# Fitting a minibinder to a restriction endonuclease S subunit

The target, from a bacterial restriction endonuclease subunit S: MKMEEWKECKLSDIVEINPTESLKKGTVAKKIGMDVLQPYCRAIPSFSFEPYTGGTKFKNGDTIMARITPCLENGKTAMVNILDDNEIGFGSTEYIVFRAKNNITDPFFVYYLVTSD

The starting binder, 92 residues long: DRRVRRLKRIFERARRDADPERRRHYEIGLEMLDNMEVLEDTGDVRRARPRSSAGNEVELEVTKDSGKVRRRDVNPPEVPPAVINILAAVLR

A model of the two together, with the target as the first chain:
Amino acid sequence: MKMEEWKECKLSDIVEINPTESLKKGTVAKKIGMDVLQPYCRAIPSFSFEPYTGGTKFKNGDTIMARITPCLENGKTAMVNILDDNEIGFGSTEYIVFRAKNNITDPFFVYYLVTSD
Amino acid sequence: DRRVRRLKRIFERARRDADPERRRHYEIGLEMLDNMEVLEDTGDVRRARPRSSAGNEVELEVTKDSGKVRRRDVNPPEVPPAVINILAAVLR
């Protein structure tokens, strides 16, 4: 019988927070503004095409969460579902982005984890 | 307990949206949450052993003052790493 080694467990083992993405300024990309997010709604109902000038970037499958009140308190947290696999979208500087690590978990688990009480 | 119920709801919701392979992973996780045997509960640490009927088994250790969670694979059957890491990460 063989003793296994103890391993520390951290949230960062399964979720990447505010992952770095590159998007050249001026690139027309899909924007998800704070005003588009619905309270307590996973789905993103609409987006606009705008030149990137700044703001938080993300990929499909990411959970984006408003970090400022009252938007945070109103449950403005959504899972990005309107991008292609390699496509970069952007939105408010006040988003926190949570990304599931591919070999570890999946986007739905991350969304429900982030939105749980 | 409220923490266990919260974790079960997270697993249940994720399972509902998952493809068939990932659904099985969450079913294993739910079973392990239901079968968590407490091994040790001292002033410093709590240890538990969630396991499934499929032979998935880990030991979890929570250090009470820091909230730090550690895990140890007891029998190394092939258990998908995502299930174990998810279980360990959210049982703080």

The site has two main parts. The target's F108, F109, Y112 and L113 form a hydrophobic helical face, bordered by R42, D106 and S116, where the binder lays its helices. Nearby, the target's N-terminal stretch, including W6, K7 and C9, pairs backbone to backbone with the binder's strand 4.

Nothing here has been tested at the bench: all structures and effects on binding are model predictions. Each variant is compared with the parent sequence, the best design up to that point.

## The rim of the helical face and the paired strand

Put simply, R6H+D17N+R72M is predicted to make this binder stick far less tightly. In the parent, R6 hydrogen-bonds to the target's S116, D17 forms a salt bridge with its R42 and a hydrogen bond with its Y112, and R72 lies against its E4 and W6. The variant cannot be placed reliably on the target, and no single mutation can be blamed.

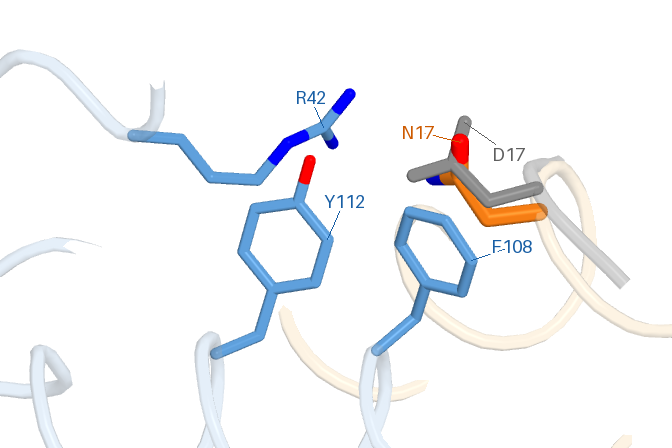
D17N near the target's R42, F108 and Y112, with the old side chain gray, the new one orange and target residues blue. Only one of the repeated predictions is pictured each time, with dashes for its possible hydrogen bonds; the discussion ignores those that don't recur across predictions.

Under Y26M+R70I+R72K, the modelled interface becomes weaker. In helix 2, methionine keeps Y26's contact with the target's F109 but has no hydroxyl to bond with its D106. Both altered strand residues let go of the target's W6, and the binder shifts. New contacts from the binder's R3 and R13 apparently fail to compensate.

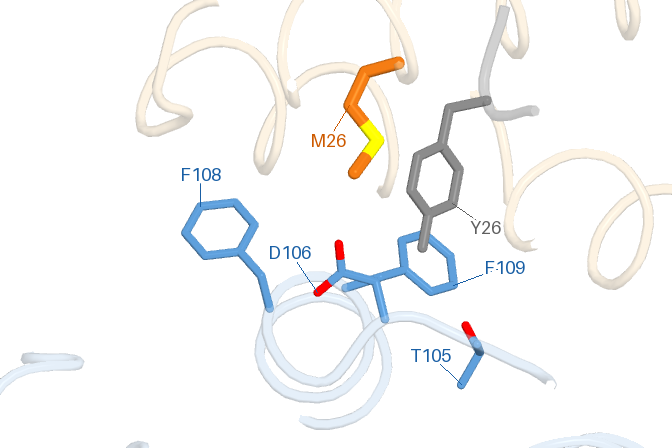
Y26M beside the target's T105, D106, F108 and F109.

If D17Y+Y26R is made, the binder is expected to bind much worse. Tyrosine cannot reproduce D17's salt bridge to the target's R42, and arginine removes the ring that rests on its F109. Either could matter, but no dependable complex emerges to inspect.

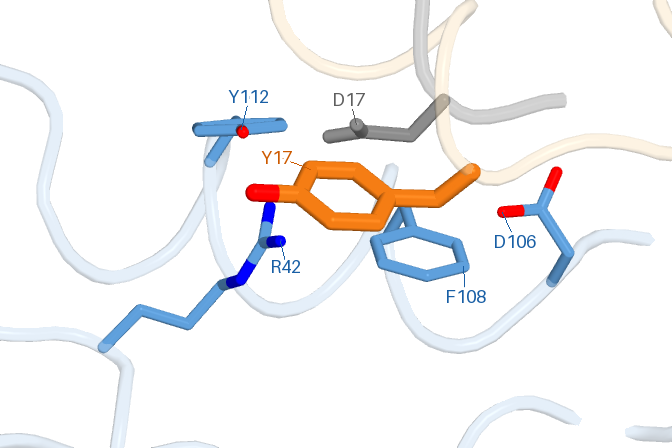
D17Y, laid onto the parent's pose, with the target's R42, D106, F108 and Y112.

D17M+Y26Q+P76L also makes the predicted grip far looser, with the binder's position uncertain. The same two residues lose their charge and ring, respectively. The binder's P76 has no consistent target contact, though replacing a loop proline could alter its shape.

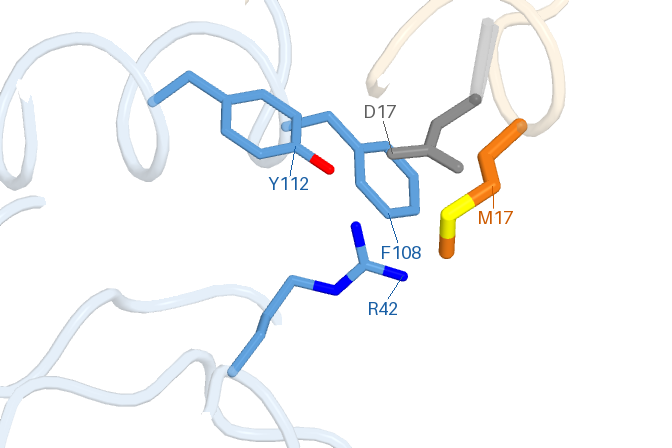
D17M, overlaid on the parent's pose, with the target's R42, F108 and Y112.

Under E61R+R70P+A88R, the computed interface becomes much weaker, again without a trustworthy pose. The binder's E61 and R70 both touch the target's W6, while A88 sits against its C9. Proline tends to disrupt strands, and arginine may crowd a space occupied by alanine, but these effects cannot be separated.

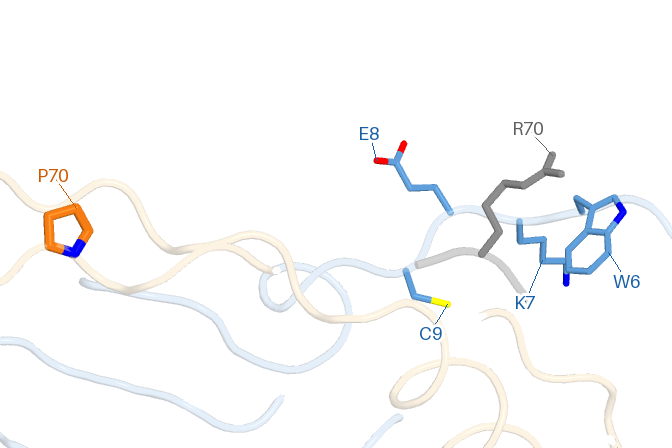
R70P, superimposed on the parent's pose, with the target's W6, K7, E8 and C9.

## Helix 3 and its neighbors

If I86D is made, the binder is predicted to bind better. I86, in helix 3, leans on the target's F109. Aspartate keeps that contact and adds a hydrogen bond to the target's T105, suggesting that this spot has room for polar chemistry. Other contacts rearrange too, so the bond may be only part of the explanation. I86D joins the parent sequence.

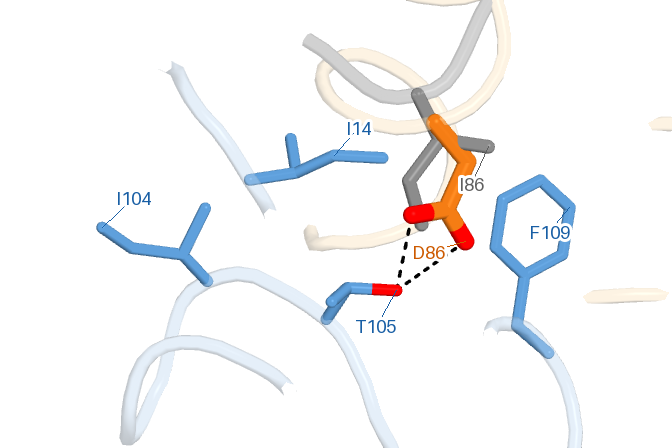
I86D among the target's I14, I104, T105 and F109.

Put simply, A14K+R71S+A89Y makes the modelled binder stick far less tightly. The binder's A14 and A89 nestle against the target's F108 and I14, respectively, where large replacements may not fit. R71 pairs with the backbone of the target's K7 and touches its C9, which serine might struggle to reach. With no reliable pose, these remain guesses.

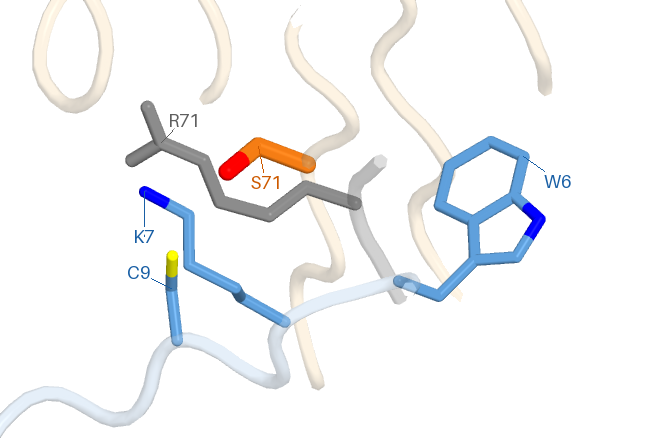
R71S opposite the target's W6, K7 and C9.

Under D86M+V90A, the predicted interface becomes stronger. Methionine gives up the hydrogen bond but lies against both the target's T105 and F109, so that bond is evidently dispensable. Alanine touches the target's F109 and L113 just as valine does. A flexible, nonpolar chain beside a smaller neighbor may fit this face better, though this variant cannot divide the credit. Both mutations are carried forward.

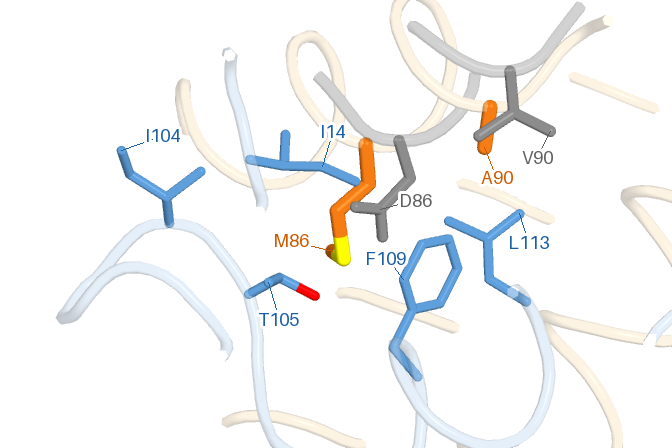
D86M+V90A against the target's I14, I104, T105, F109 and L113.

## Around the target's W6, C9 and F109

If L60V is made, the binder is expected to bind about equally well. Leucine and valine in strand 3 both merely graze the target's W6, consistent with a peripheral position. The binder's R70 loses a contact with the target's K7 at little apparent cost. The parent keeps L60.

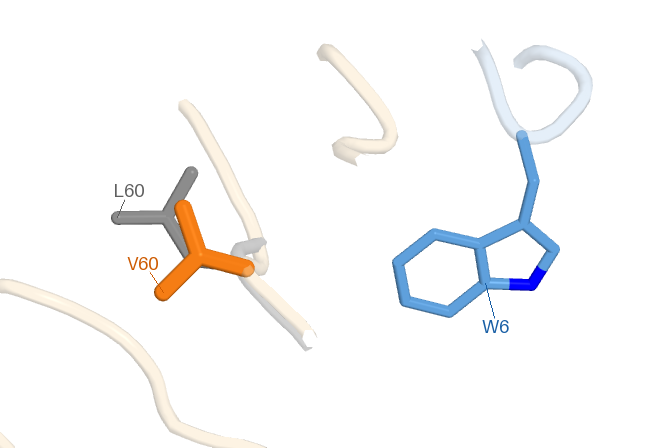
L60V near the target's W6.

L60Q+A90G is predicted to make the binder stick far less tightly, and leaves its placement unresolved. Glycine removes the methyl group facing the target's F109 and L113 and tends to destabilize helices. Glutamine puts a polar group into strand 3, possibly disturbing the binder's own fold. Either could be responsible.

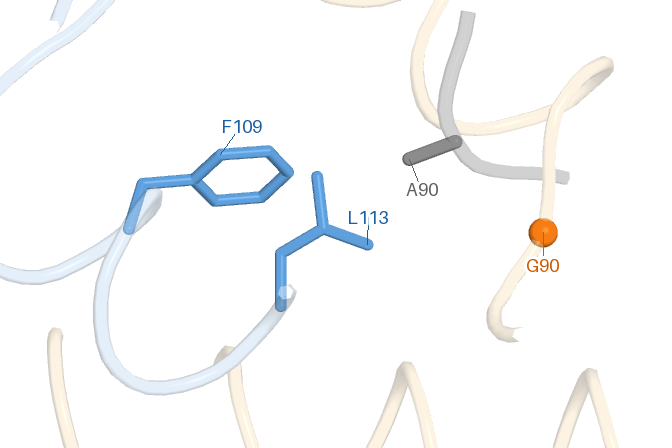
A90G, laid onto the parent's pose, with the target's F109 and L113.

Under R47K+K68E+A88T, the modelled interface becomes stronger. Contacts explain little here: the binder's residue 47 eases away from the target's W6, and residue 68 loses a faint touch on its E8. Threonine at 88 retains alanine's contact with the target's C9 and may fill that space better, but its contribution is not isolated. All three enter the parent sequence.

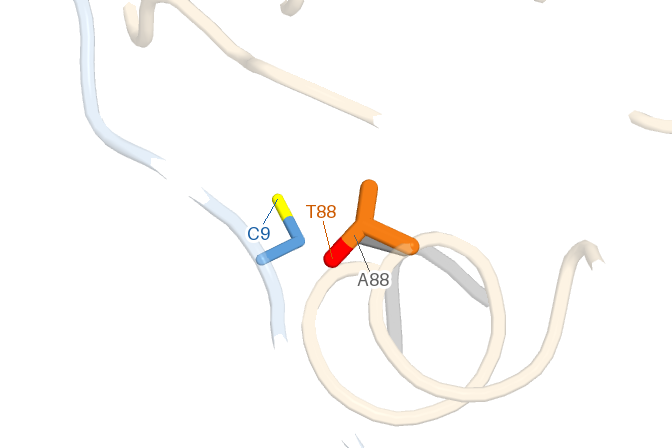
A88T next to the target's C9.

If A90V is made, the binder is predicted to bind worse. Restoring valine leaves the same target partners, F109 and L113, so the difference probably lies in fit: valine is bulkier and less comfortable in a helix. Alanine stays, and this reversal suggests that it contributed to the earlier gain with D86M.

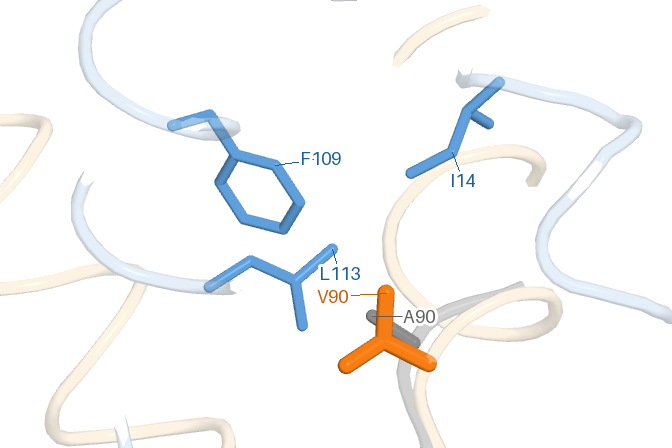
A90V facing the target's I14, F109 and L113.

Put simply, N85L makes the computed grip far looser. In helix 3, N85 rests against the target's I104, whereas leucine meets its C9, K10 and I14. Elsewhere, salt bridges from the binder's R22 to the target's D106 and from the binder's D73 to the target's K7 disappear. The new hydrophobic contacts may come at the cost of how the whole binder sits.

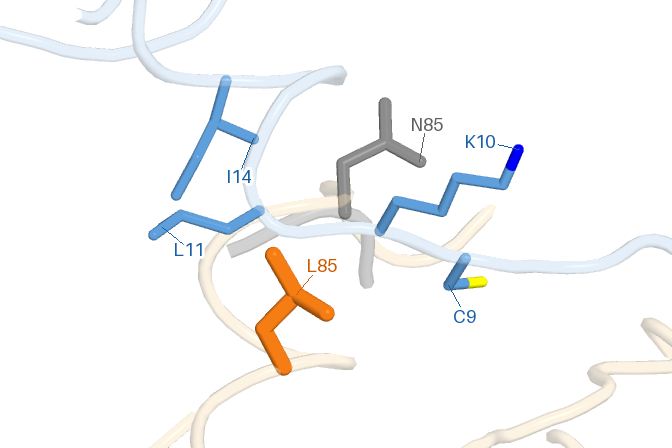
N85L, with the old binder laid onto the new pose, beside the target's C9, K10, L11 and I14.

## Helix 1 and strand 4

Under D17N, the predicted interface becomes neither appreciably stronger nor weaker. Asparagine stays against the target's F108 but loses the salt bridge to its R42 and the hydrogen bond to its Y112. Those polar links seem to add little overall in this background, perhaps because water competes for them. The parent keeps D17.

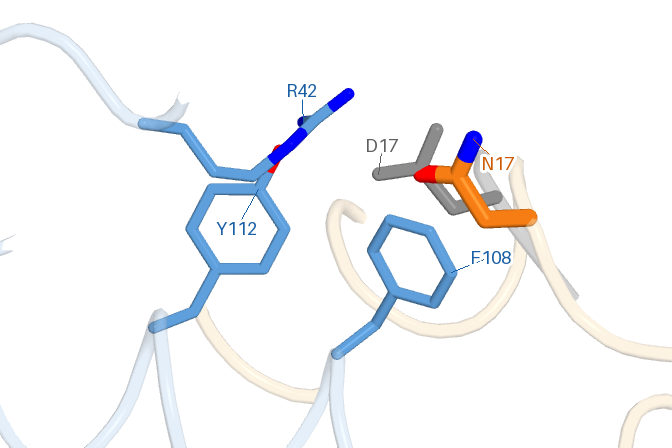
D17N alongside the target's R42, F108 and Y112.

If R71N is made, the binder is expected to bind much worse. Removing a positive charge beside the target's K7 might seem helpful, and both the backbone bond to K7 and the contact with its C9 survive. Yet the shorter side chain no longer lies along K7, and the binder's D73 loses its backbone bond to the target's E4 and its salt bridge to K7. Arginine may help hold this stretch of the pairing together.

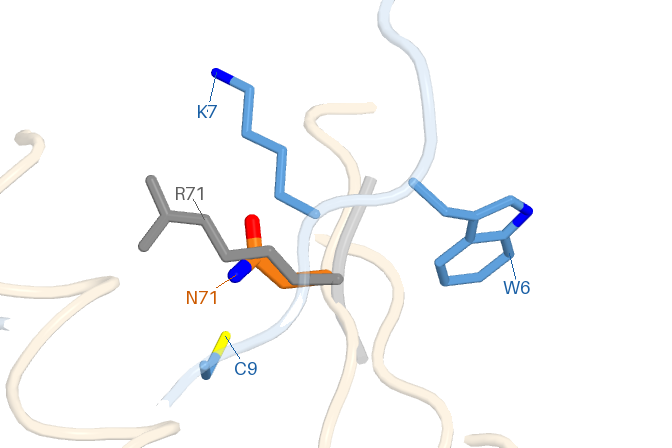
R71N across from the target's W6, K7 and C9.

L7I is predicted to make the binder stick far less tightly. In helix 1, L7 only brushes the target's F109, and isoleucine loses even that. The binder's A90 also parts from F109, while its D73 and N75 lose contacts with the target's E4. Such scattered effects suggest that leucine's shape helps position the binder's structural elements.

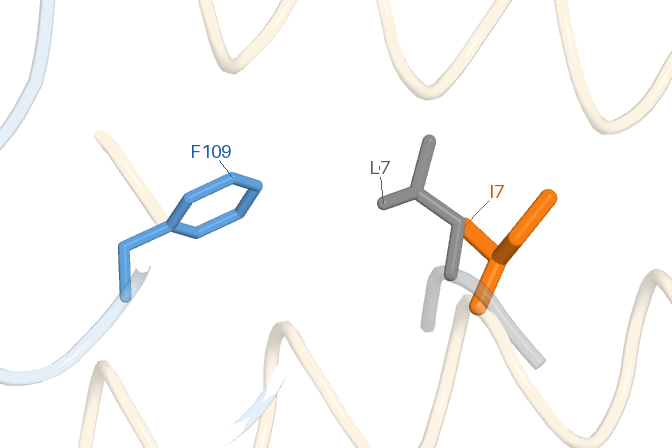
L7I near the target's F109.

Under L7Y, the modelled interface also becomes much weaker. The larger ring reaches the target's L113 instead of F109, but the binder's D73 loses its backbone bond to the target's E4. As with isoleucine, a change in helix 1 seems to unsettle the strand pairing.

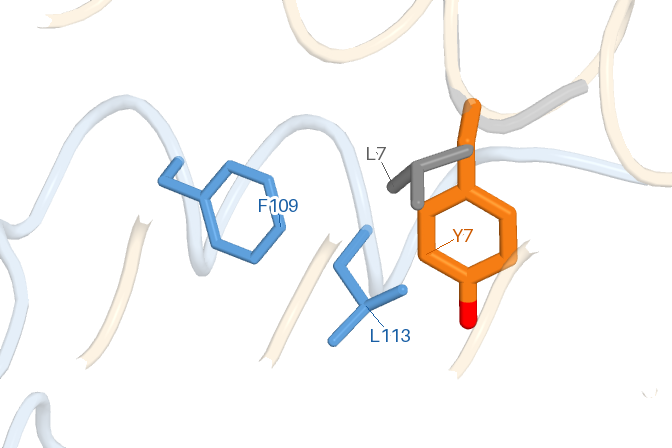
L7Y with the target's F109 and L113.

If R6H is made, the binder is predicted to bind far worse. Histidine still touches and hydrogen-bonds to the target's S116, so local contacts do not explain the drop. The binder's R92 does lose its bond to the backbone of the target's C9. R6H may also have contributed to the first variant's decline, although that had a different parent.

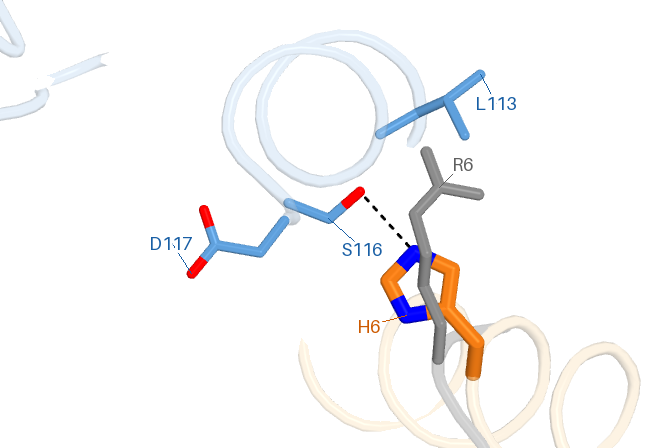
R6H beside the target's L113, S116 and D117.

## What this target wants from a binder

The best design carries R47K+K68E+A88T together with I86M+V90A, and is predicted to bind far better than the starting binder, in a confidently modelled complex.

Its sequence: DRRVRRLKRIFERARRDADPERRRHYEIGLEMLDNMEVLEDTGDVRKARPRSSAGNEVELEVTKDSGEVRRRDVNPPEVPPAVINMLTAALR

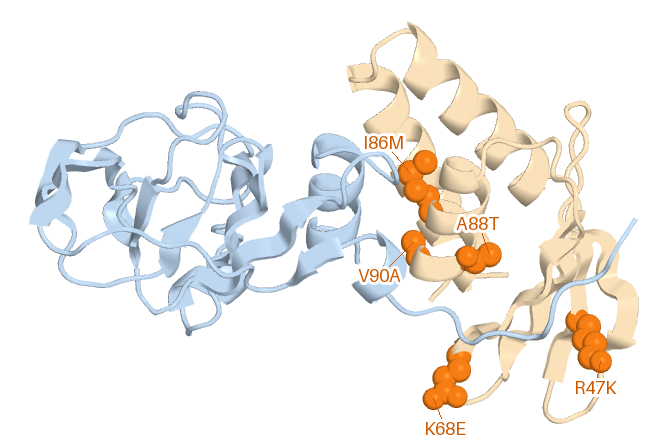
The final complex, with the target pale blue, the binder pale orange and side chains that differ from the start as orange spheres.

The predictions favor close, uncrowded coverage of the target's F109 and L113. The binder supplies it with hydrophobic I10, F11, Y26 and M86, and with small residues at 14 and 90. At 90, alanine is preferred to valine. Leucine at 7 and arginine at 6 matter more than their direct contacts suggest.

They also favor an intact pairing between the binder's residues 69 to 75 and the target's N-terminal stretch, with the long side chain of R71 beside the target's K7. The binder's E59, E61, R70 and R72 surround the target's W6, and T88 meets its C9. Conservative changes at binder positions 17 and 60 are tolerated.

The modelled results argue against leucine at 85, isoleucine or tyrosine at 7, asparagine at 71 and histidine at 6. Proline in strand 4, glycine at 90, large residues at 14, 88 or 89, and replacing Y26 also look risky, though each appears only in combinations. Above all, the predictions favor keeping the helical face and the paired strand engaged together.